Tuning a nanobody against a KTSC domain protein

The starting design is a 120-residue nanobody, modelled against a mostly helical patch of a KTSC domain-containing protein from a Betaproteobacteria bacterium. All the structures and binding effects described here are computed, not measured.

Target sequence: MQQKRFSSGAIRTASYKAAEQELELTFNHGGMKLYRSVPAAVWERFCAAPNPASYWEDRIAEEYPERQLAAASKSGARAKLDSLFGAPEDANHKA

Starting nanobody: EVQLVESGGGLVQPGGSLRLSCAASGFTFSEYTHAWFRQAPGKEREFVAESTRRGTLIYGASVVGRFTMSRDDSKNTVYLQMNSLRAEDTAVYYCAATLGIGGDEGYDYWGQGTLVTVSS

Here is the predicted structure of the unmutated complex.
């Protein structure tokens, strides 16, 4: 797992798990976001960006699936996922 | 059909400048993230520059301060202005584009490349 702490801007920390291709961001205002299917090359460019928040907004937030935390503590979570996504994922190859 | 065609490569002396162009067709140019990569003989492909579709620019550490990426939406063309060229900049330069996700490099479409040789 790779980590970076930012000294300014909207993002406080970022953690990347290369084996899972997961990127976790924590924000200075207290929020947290988790993204899936993020290639290591995109992580590296995010870390090198002069403005990481802008890079996140432009290249990550809209282009990679955000993991939904939550919602479903419940027995209906499977049915809800099926109804929301239909035939779920070919996540790595879905355009 | 998406097509990317690079041009502007050539032989240049150290310290010189070149401007590469990448003409894009078959897609809505402004919706794509664009990049330049390069590959020298016997080396792995190296990231050079990226322009996100909203215009955020990222440069590789070996070229920052010397190369400038830009685009002209009216010509569906991205550019790479290369200044203060060095022998180590000798490589085939590739243009790339994506709408999102992409392969391991994060890009789906690649040009065939243009050769830049920096030699005295």
């Amino acid at each position: 797992m790779q980590q970076k702490r930012f000294s300014s801007g909207a993002i406080r920390t970022a953690s990347y798990k290369a084996a899972e291709q997961e990127l976790e961001l924590t924000f200075n205002h207290g929020g947290m976001k988790l993204y899936r299917s993020v290639p290591a090359a995109v992580w590296e460019r995010f870390c090198a960006a002069p403005n990481p928040a802008s890079y996140w907004e432009d290249r990550i937030a809209e282009e990679y699936p955000e993991r939904q935390l939550a919602a479903a503590s419940k027995s209906g979570a499977r049915a809800k996922l099926d109804s929301l996504f239909g035939a779920p994922e070919d996540a790595n190859h879905k355009a | 059909e998406v097509q990317l065609v690079e041009s502007g490569g050539g032989l240049v002396q150290p310290g010189g400048s070149l401007r590469l162009s990448c003409a894009a067709s078959g897609f809505t140019f402004s919706e794509y993230t664009h990049a330049w990569f390069r590959q020298a003989p016997g080396k792995e492909r190296e990231f050079v520059a990226e322009s996100t579709r909203r215009g955020t620019l990222i440069y590789g550490a070996s070229v920052v301060g010397r190369f400038t990426m830009s685009r002209d939406d009216s010509k569906n063309t991205v550019y790479l202005q290369m200044n203060s060229l060095r022998a180590e900049d000798t490589a085939v330069y590739y243009c790339a584009a994506t709408l999102g996700i992409g392969g391991d490099e994060g890009y789906d479409y690649w040009g065939q490349g243009t050769l830049v040789t920096v030699s005295s």

Numbering runs sequentially along each chain, not by an antibody scheme. In the binder's CDR2, E50 forms salt bridges with target R45 and R59 and hydrogen-bonds to target Y55. Binder T52, R54 and T56 gather around target D58, while binder R53 pairs with target E62. CDR3 makes backbone hydrogen bonds to target R45, R59 and Y64.

Each change is to the binder, and each step is compared with the parent sequence, the best design so far.

Binder T52 rests on target Y55 and D58, hydrogen-bonding to the latter, and G103 grazes target P39. Would T52->R with G103->W bind better or worse than the parent sequence?

Prediction: Worse. The model cannot place this variant with confidence. Either bulky side chain could crowd the interface, and the pair is dropped.

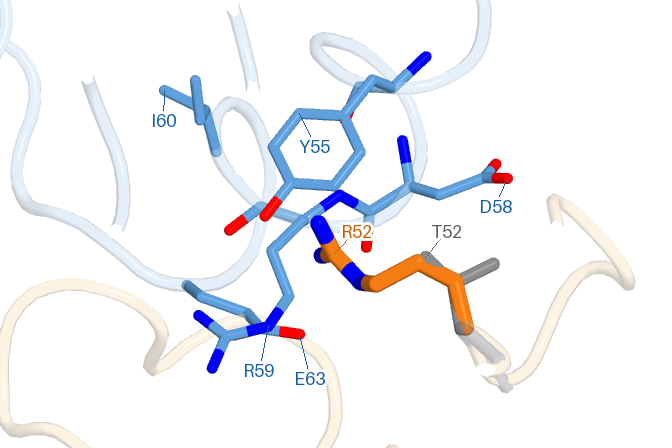
T52->R overlaid on the earlier pose near target Y55, D58 and R59, with the old side chain gray, the new one orange and target residues blue. Dashes in these pictures mark polar contacts in a single prediction; the text counts only contacts that most of the models share.

Binder I58 lies against target A49 and Y55, and E105 makes a backbone hydrogen bond to target R45. Does I58->Y with E105->L bind less or more avidly?

Prediction: Far more avidly. Y58 keeps the packing and adds hydrogen bonds to target D58 and the Y55 backbone, while L105 retains the backbone bond. Binder T52 loses its bond to target D58, and binder R54 its packing there. Either change could account for the gain, and both enter the parent sequence.

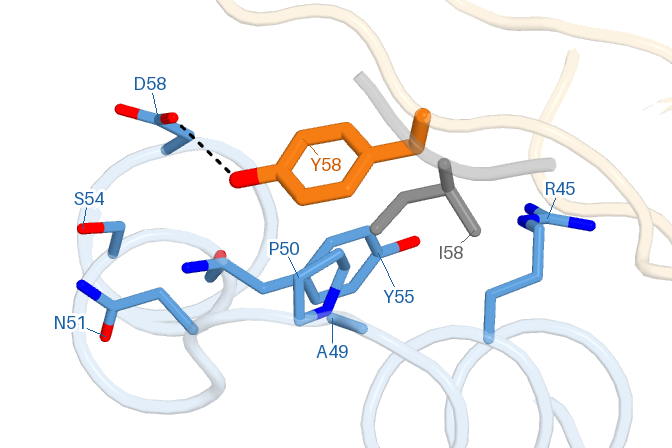
I58->Y beside target A49, Y55 and D58.

Binder G100 just reaches target E63, and L105 bonds to target R45 through the backbone. Is the version with G100->R and L105->Y a better binder?

Prediction: No, it is much poorer. No reliable pose emerges. Losing a flexible glycine or adding bulk might distort CDR3, but the two effects cannot be separated.

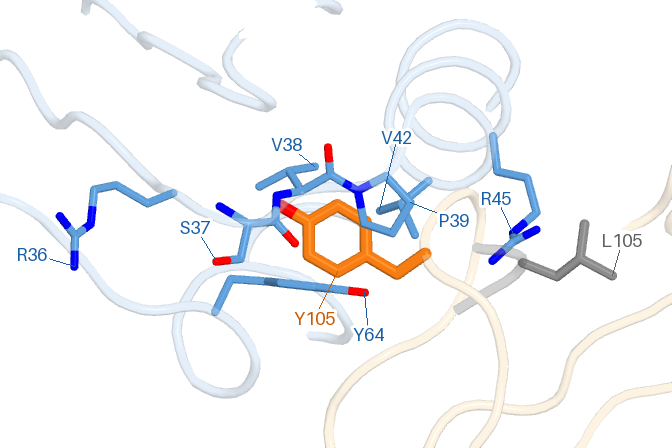
L105->Y overlaid on the earlier pose near target P39, V42 and R45.

Binder Y58 touches target A49, Y55 and D58. I101 packs against target Y64 and P65 and shares a backbone hydrogen bond with E63. Would Y58->V with I101->V bind better or worse?

Prediction: Better. V58 nestles among target R45, A48, A49 and Y55, and V101 leans on target E63, with backbone bonds to E63 and Y64. Binder T52 and R54 recover their contacts with target D58. Compact side chains may let the loops sit closer, and both changes are kept.

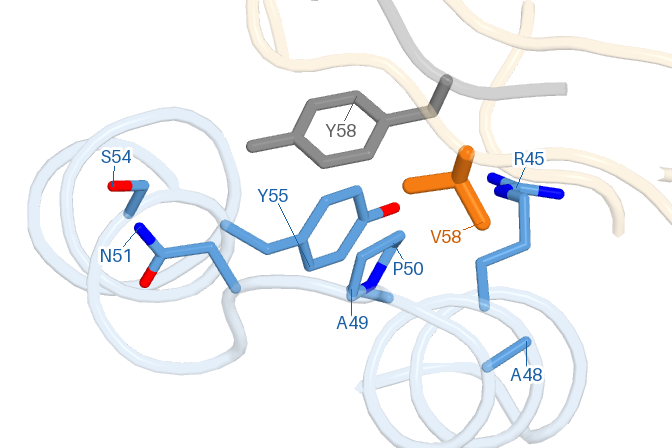
Y58->V among target R45, A48, A49 and Y55.

Binder T56 sits against target S54 and Y55 and hydrogen-bonds to D58, while G103 brushes target P39. Does T56->S with G103->L bind less or more avidly?

Prediction: Far less avidly. S56 keeps the hydrogen bond but loses the packing, plausibly for want of threonine's methyl group. L103 finds no lasting contact, and V101 loses its backbone bond to target E63. Either change may be responsible.

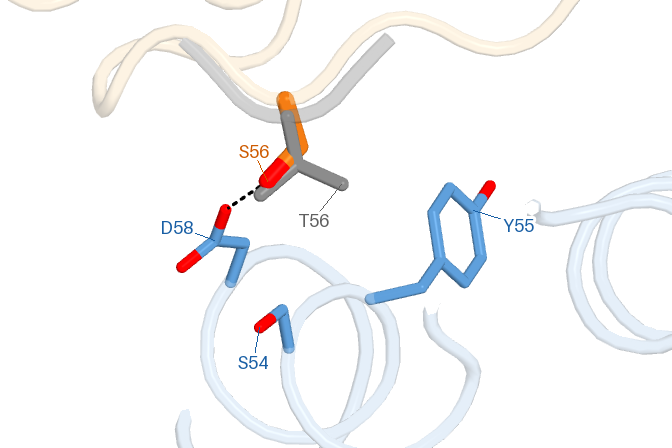
T56->S beside target S54, Y55 and D58.

Binder Y107 makes only glancing contact with target R45 and R59. Is the Y107->N version a better binder?

Prediction: No, it is far poorer. N107 has no stable target contact, and backbone bonds vanish from binder V101 to target Y64, L105 to R45 and G106 to R59. This suggests that the tyrosine holds CDR3 in shape.

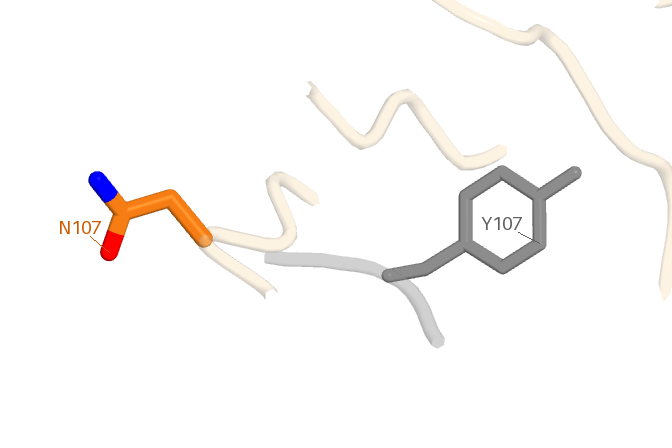
Y107->N with the old binder overlaid on the new pose and no target residue close enough to draw.

Binder R53 forms salt bridges with target E62 and E63 and hydrogen-bonds to the D58 backbone. Would R53->K bind better or worse?

Prediction: Better, and K53 joins the parent sequence. Lysine keeps only the bridge to target E62, so the contacts do not explain the gain.

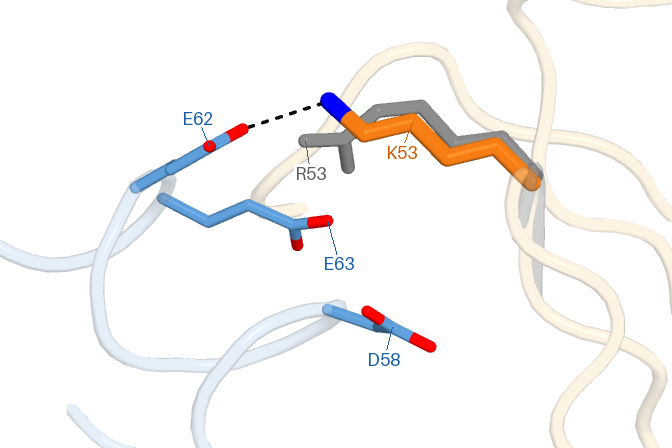
R53->K near target D58, E62 and E63.

In CDR1, binder T33 presses against target R59. Does T33->S bind less or more avidly?

Prediction: More avidly, so S33 is carried forward. Serine only skims target R59. Removing the methyl group may give that arginine more room among its other binder partners.

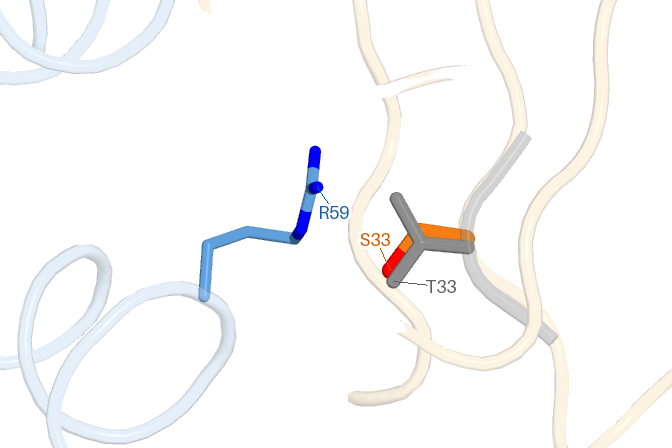
T33->S beside target R59.

Binder T98 lightly touches target R59. Is the T98->D version a better binder?

Prediction: No, it is poorer. D98 gains a salt bridge with target R59 but also sits near the negative E63. Binder T56 loses its packing, and V101 its backbone bond to target R59. Repulsion and these losses probably outweigh the new bridge.

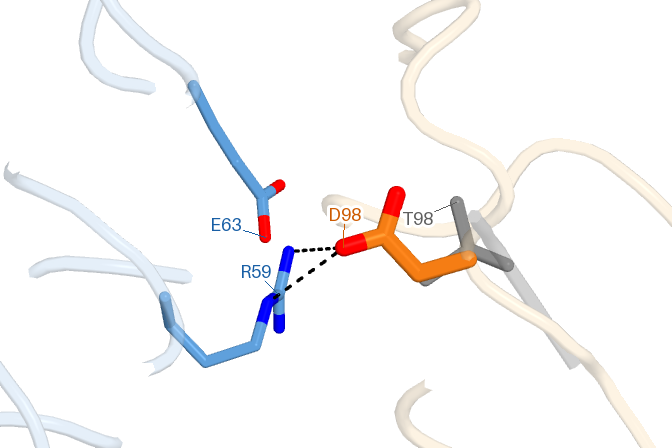
T98->D near target R59 and E63.

Binder E50 bridges target R45 and R59, and both packs against and hydrogen-bonds to Y55. Would E50->D bind better or worse?

Prediction: Much worse, with no dependable pose. Aspartate has the same charge but is one carbon shorter, probably too short to reach all these partners.

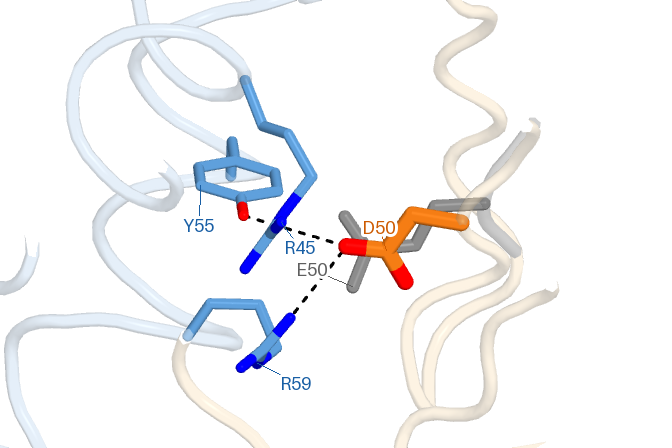
E50->D among target R45, Y55 and R59.

Binder Y107 still sits at the fringe of target R45 and R59. Does Y107->M bind less or more avidly?

Prediction: Far less avidly. M107 makes the same faint contacts, but V101 loses backbone bonds to target R59 and E63, and binder R54 loses a salt bridge to target E62. Neither a polar nor a flexible hydrophobic replacement seems to support the loop as tyrosine does.

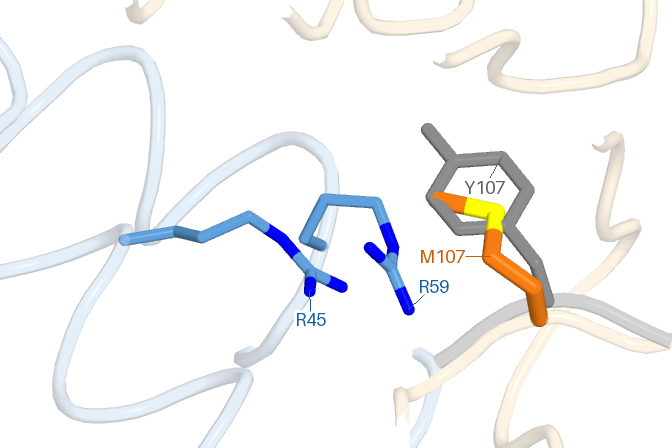
Y107->M near target R45 and R59.

Binder S33 is only just in contact with target R59. Is the S33->G version a better binder?

Prediction: No, they are on par, and serine stays. G33 has no persistent target contact, while binder E50 gains packing against target R45. Being small seems to matter more here than touching the target.

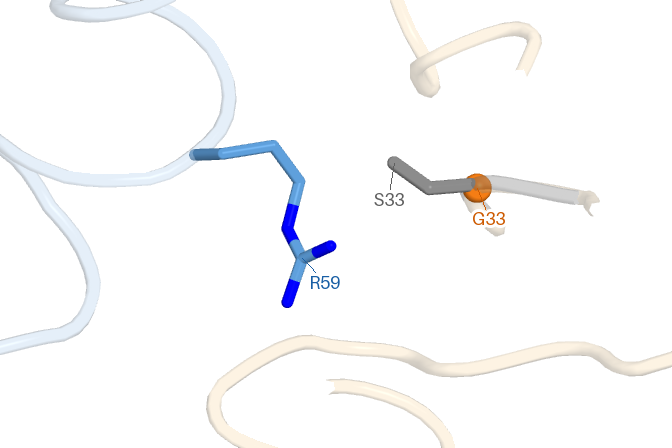
S33->G near target R59.

Binder T52 packs against target Y55, D58 and R59, and T56 against target S54 and Y55. Both hydrogen-bond to target D58. Would T52->N with T56->Q bind better or worse?

Prediction: Much worse. The model finds no convincing placement. Amides can hydrogen-bond too, but one or both may be too long for this snug site.

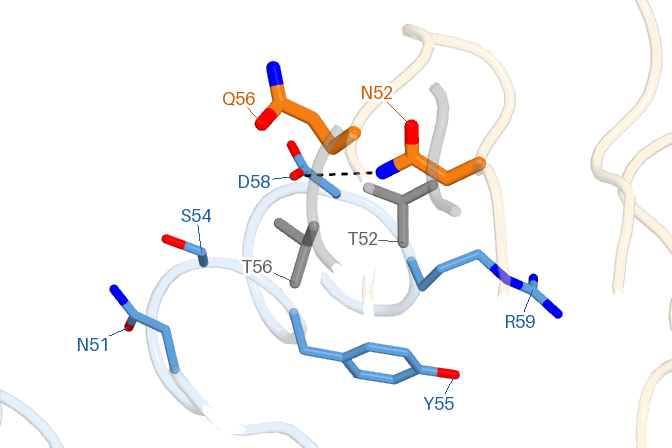
T52->N and T56->Q near target S54, Y55, D58 and R59.

Binder V101 rests on target E63 and makes backbone bonds to R59, E63 and Y64, while D104 grazes target P39 and A41. Does V101->K with D104->V bind less or more avidly?

Prediction: Less avidly. Neither new residue holds a target contact, despite lysine's potential to pair with target E63. Binder L105 gains packing on target A41, but T56 loses its packing. One or both changes may shift CDR3.

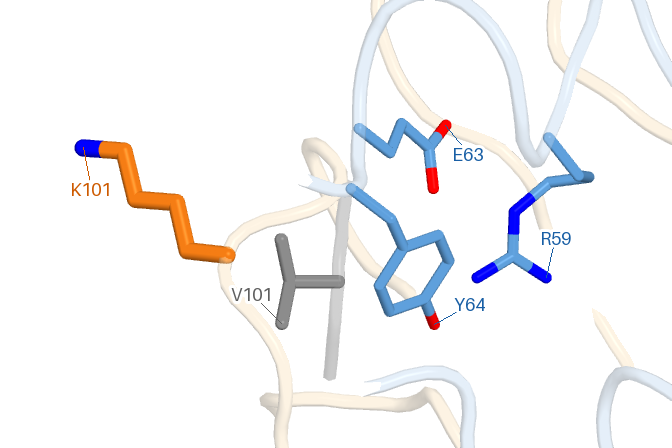
V101->K near target R59, E63 and Y64.

Binder L105 contributes its backbone hydrogen bond to target R45. Is the L105->R version a better binder?

Prediction: No, it is far poorer. R105 keeps that bond and touches target A41, but V101 loses its hold on target R59 and E63. A positive charge near target R45 may push the loop out of position.

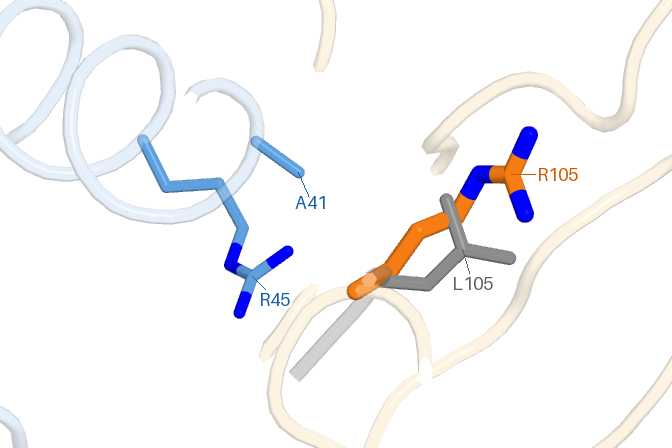
L105->R beside target A41 and R45.

Binder L99 brushes target E63, and D104 lies at the edge of target P39 and A41. Would L99->F with D104->I bind better or worse?

Prediction: Much worse. F99 adds no contact, and I104 has no steady partner. Binder L105 meets target A41, while T56 loses its packing and V101 its bond to target R59. The same shifts appeared in the variant carrying D104->V, hinting that the aspartate helps position the loop, though it is never changed alone.

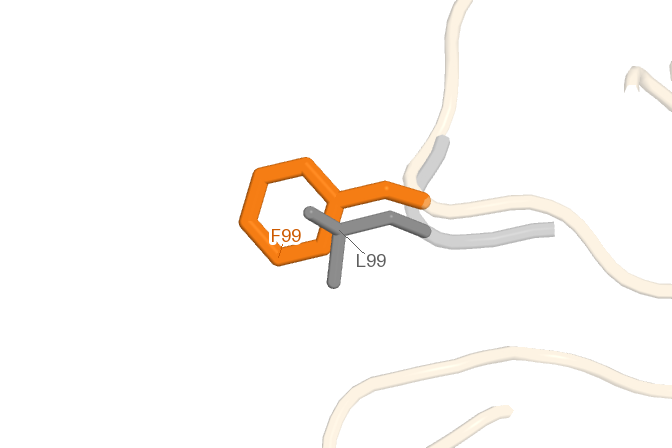
L99->F with no target residue close enough to draw.

Binder G103 passes close to target P39. Does G103->K bind less or more avidly?

Prediction: Less avidly. K103 only grazes target P39. Binder E50 gains packing on target R45 and K53 a bridge to target E63, so the contacts do not explain the decline. Every variant replacing this glycine fares worse, suggesting that the loop needs its flexibility.

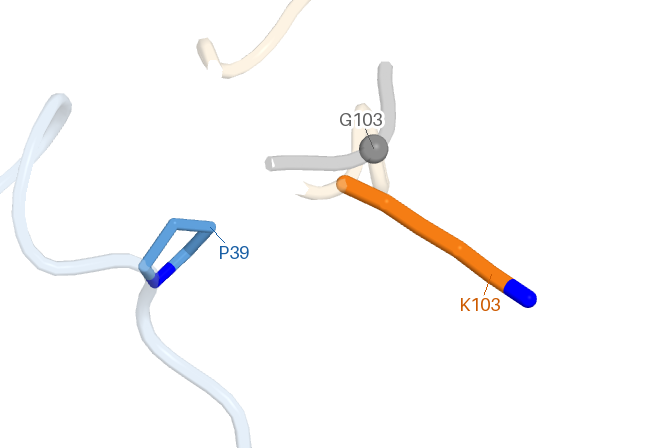
G103->K beside target P39.

The best design overall carries T33->S, R53->K, I58->V, I101->V and E105->L. It is predicted to bind far better than the starting design, with a confidently modelled interface.

Final nanobody: EVQLVESGGGLVQPGGSLRLSCAASGFTFSEYSHAWFRQAPGKEREFVAESTKRGTLVYGASVVGRFTMSRDDSKNTVYLQMNSLRAEDTAVYYCAATLGVGGDLGYDYWGQGTLVTVSS

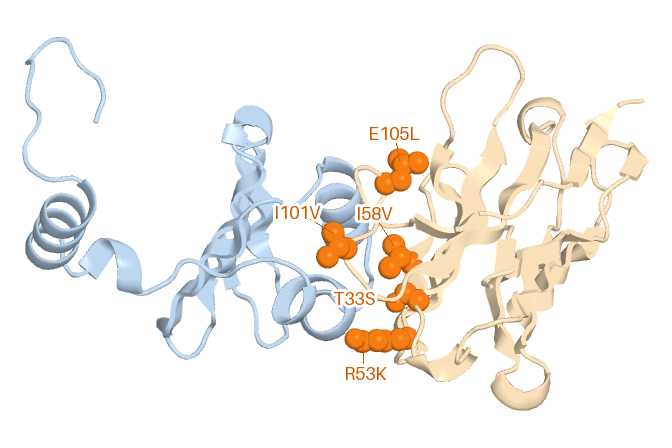
The whole final complex, with the target pale blue, the binder pale orange and side chains that differ from the start as orange spheres.

For this target, the predictions favor a closely fitted CDR2. Glutamate at binder position 50 spans target R45, Y55 and R59, with framework F47 also resting on R45. Threonines at binder positions 52 and 56 combine packing with hydrogen bonds to target D58. Binder K53 and R54 supply positive charge to the acidic D58 and E62 patch. Valine at binder position 58 suits the surface around target A48, A49 and Y55, and position 33 does best with serine or glycine.

In CDR3, the predictions favor preserving the backbone bonds made by V101, L105 and G106, apparently with support from G103, Y107 and perhaps D104. They argue against shortening E50, enlarging the CDR2 threonines together, or adding an acid at 98 or a positive charge at 103 or 105. A residue with little target contact can still be costly to replace.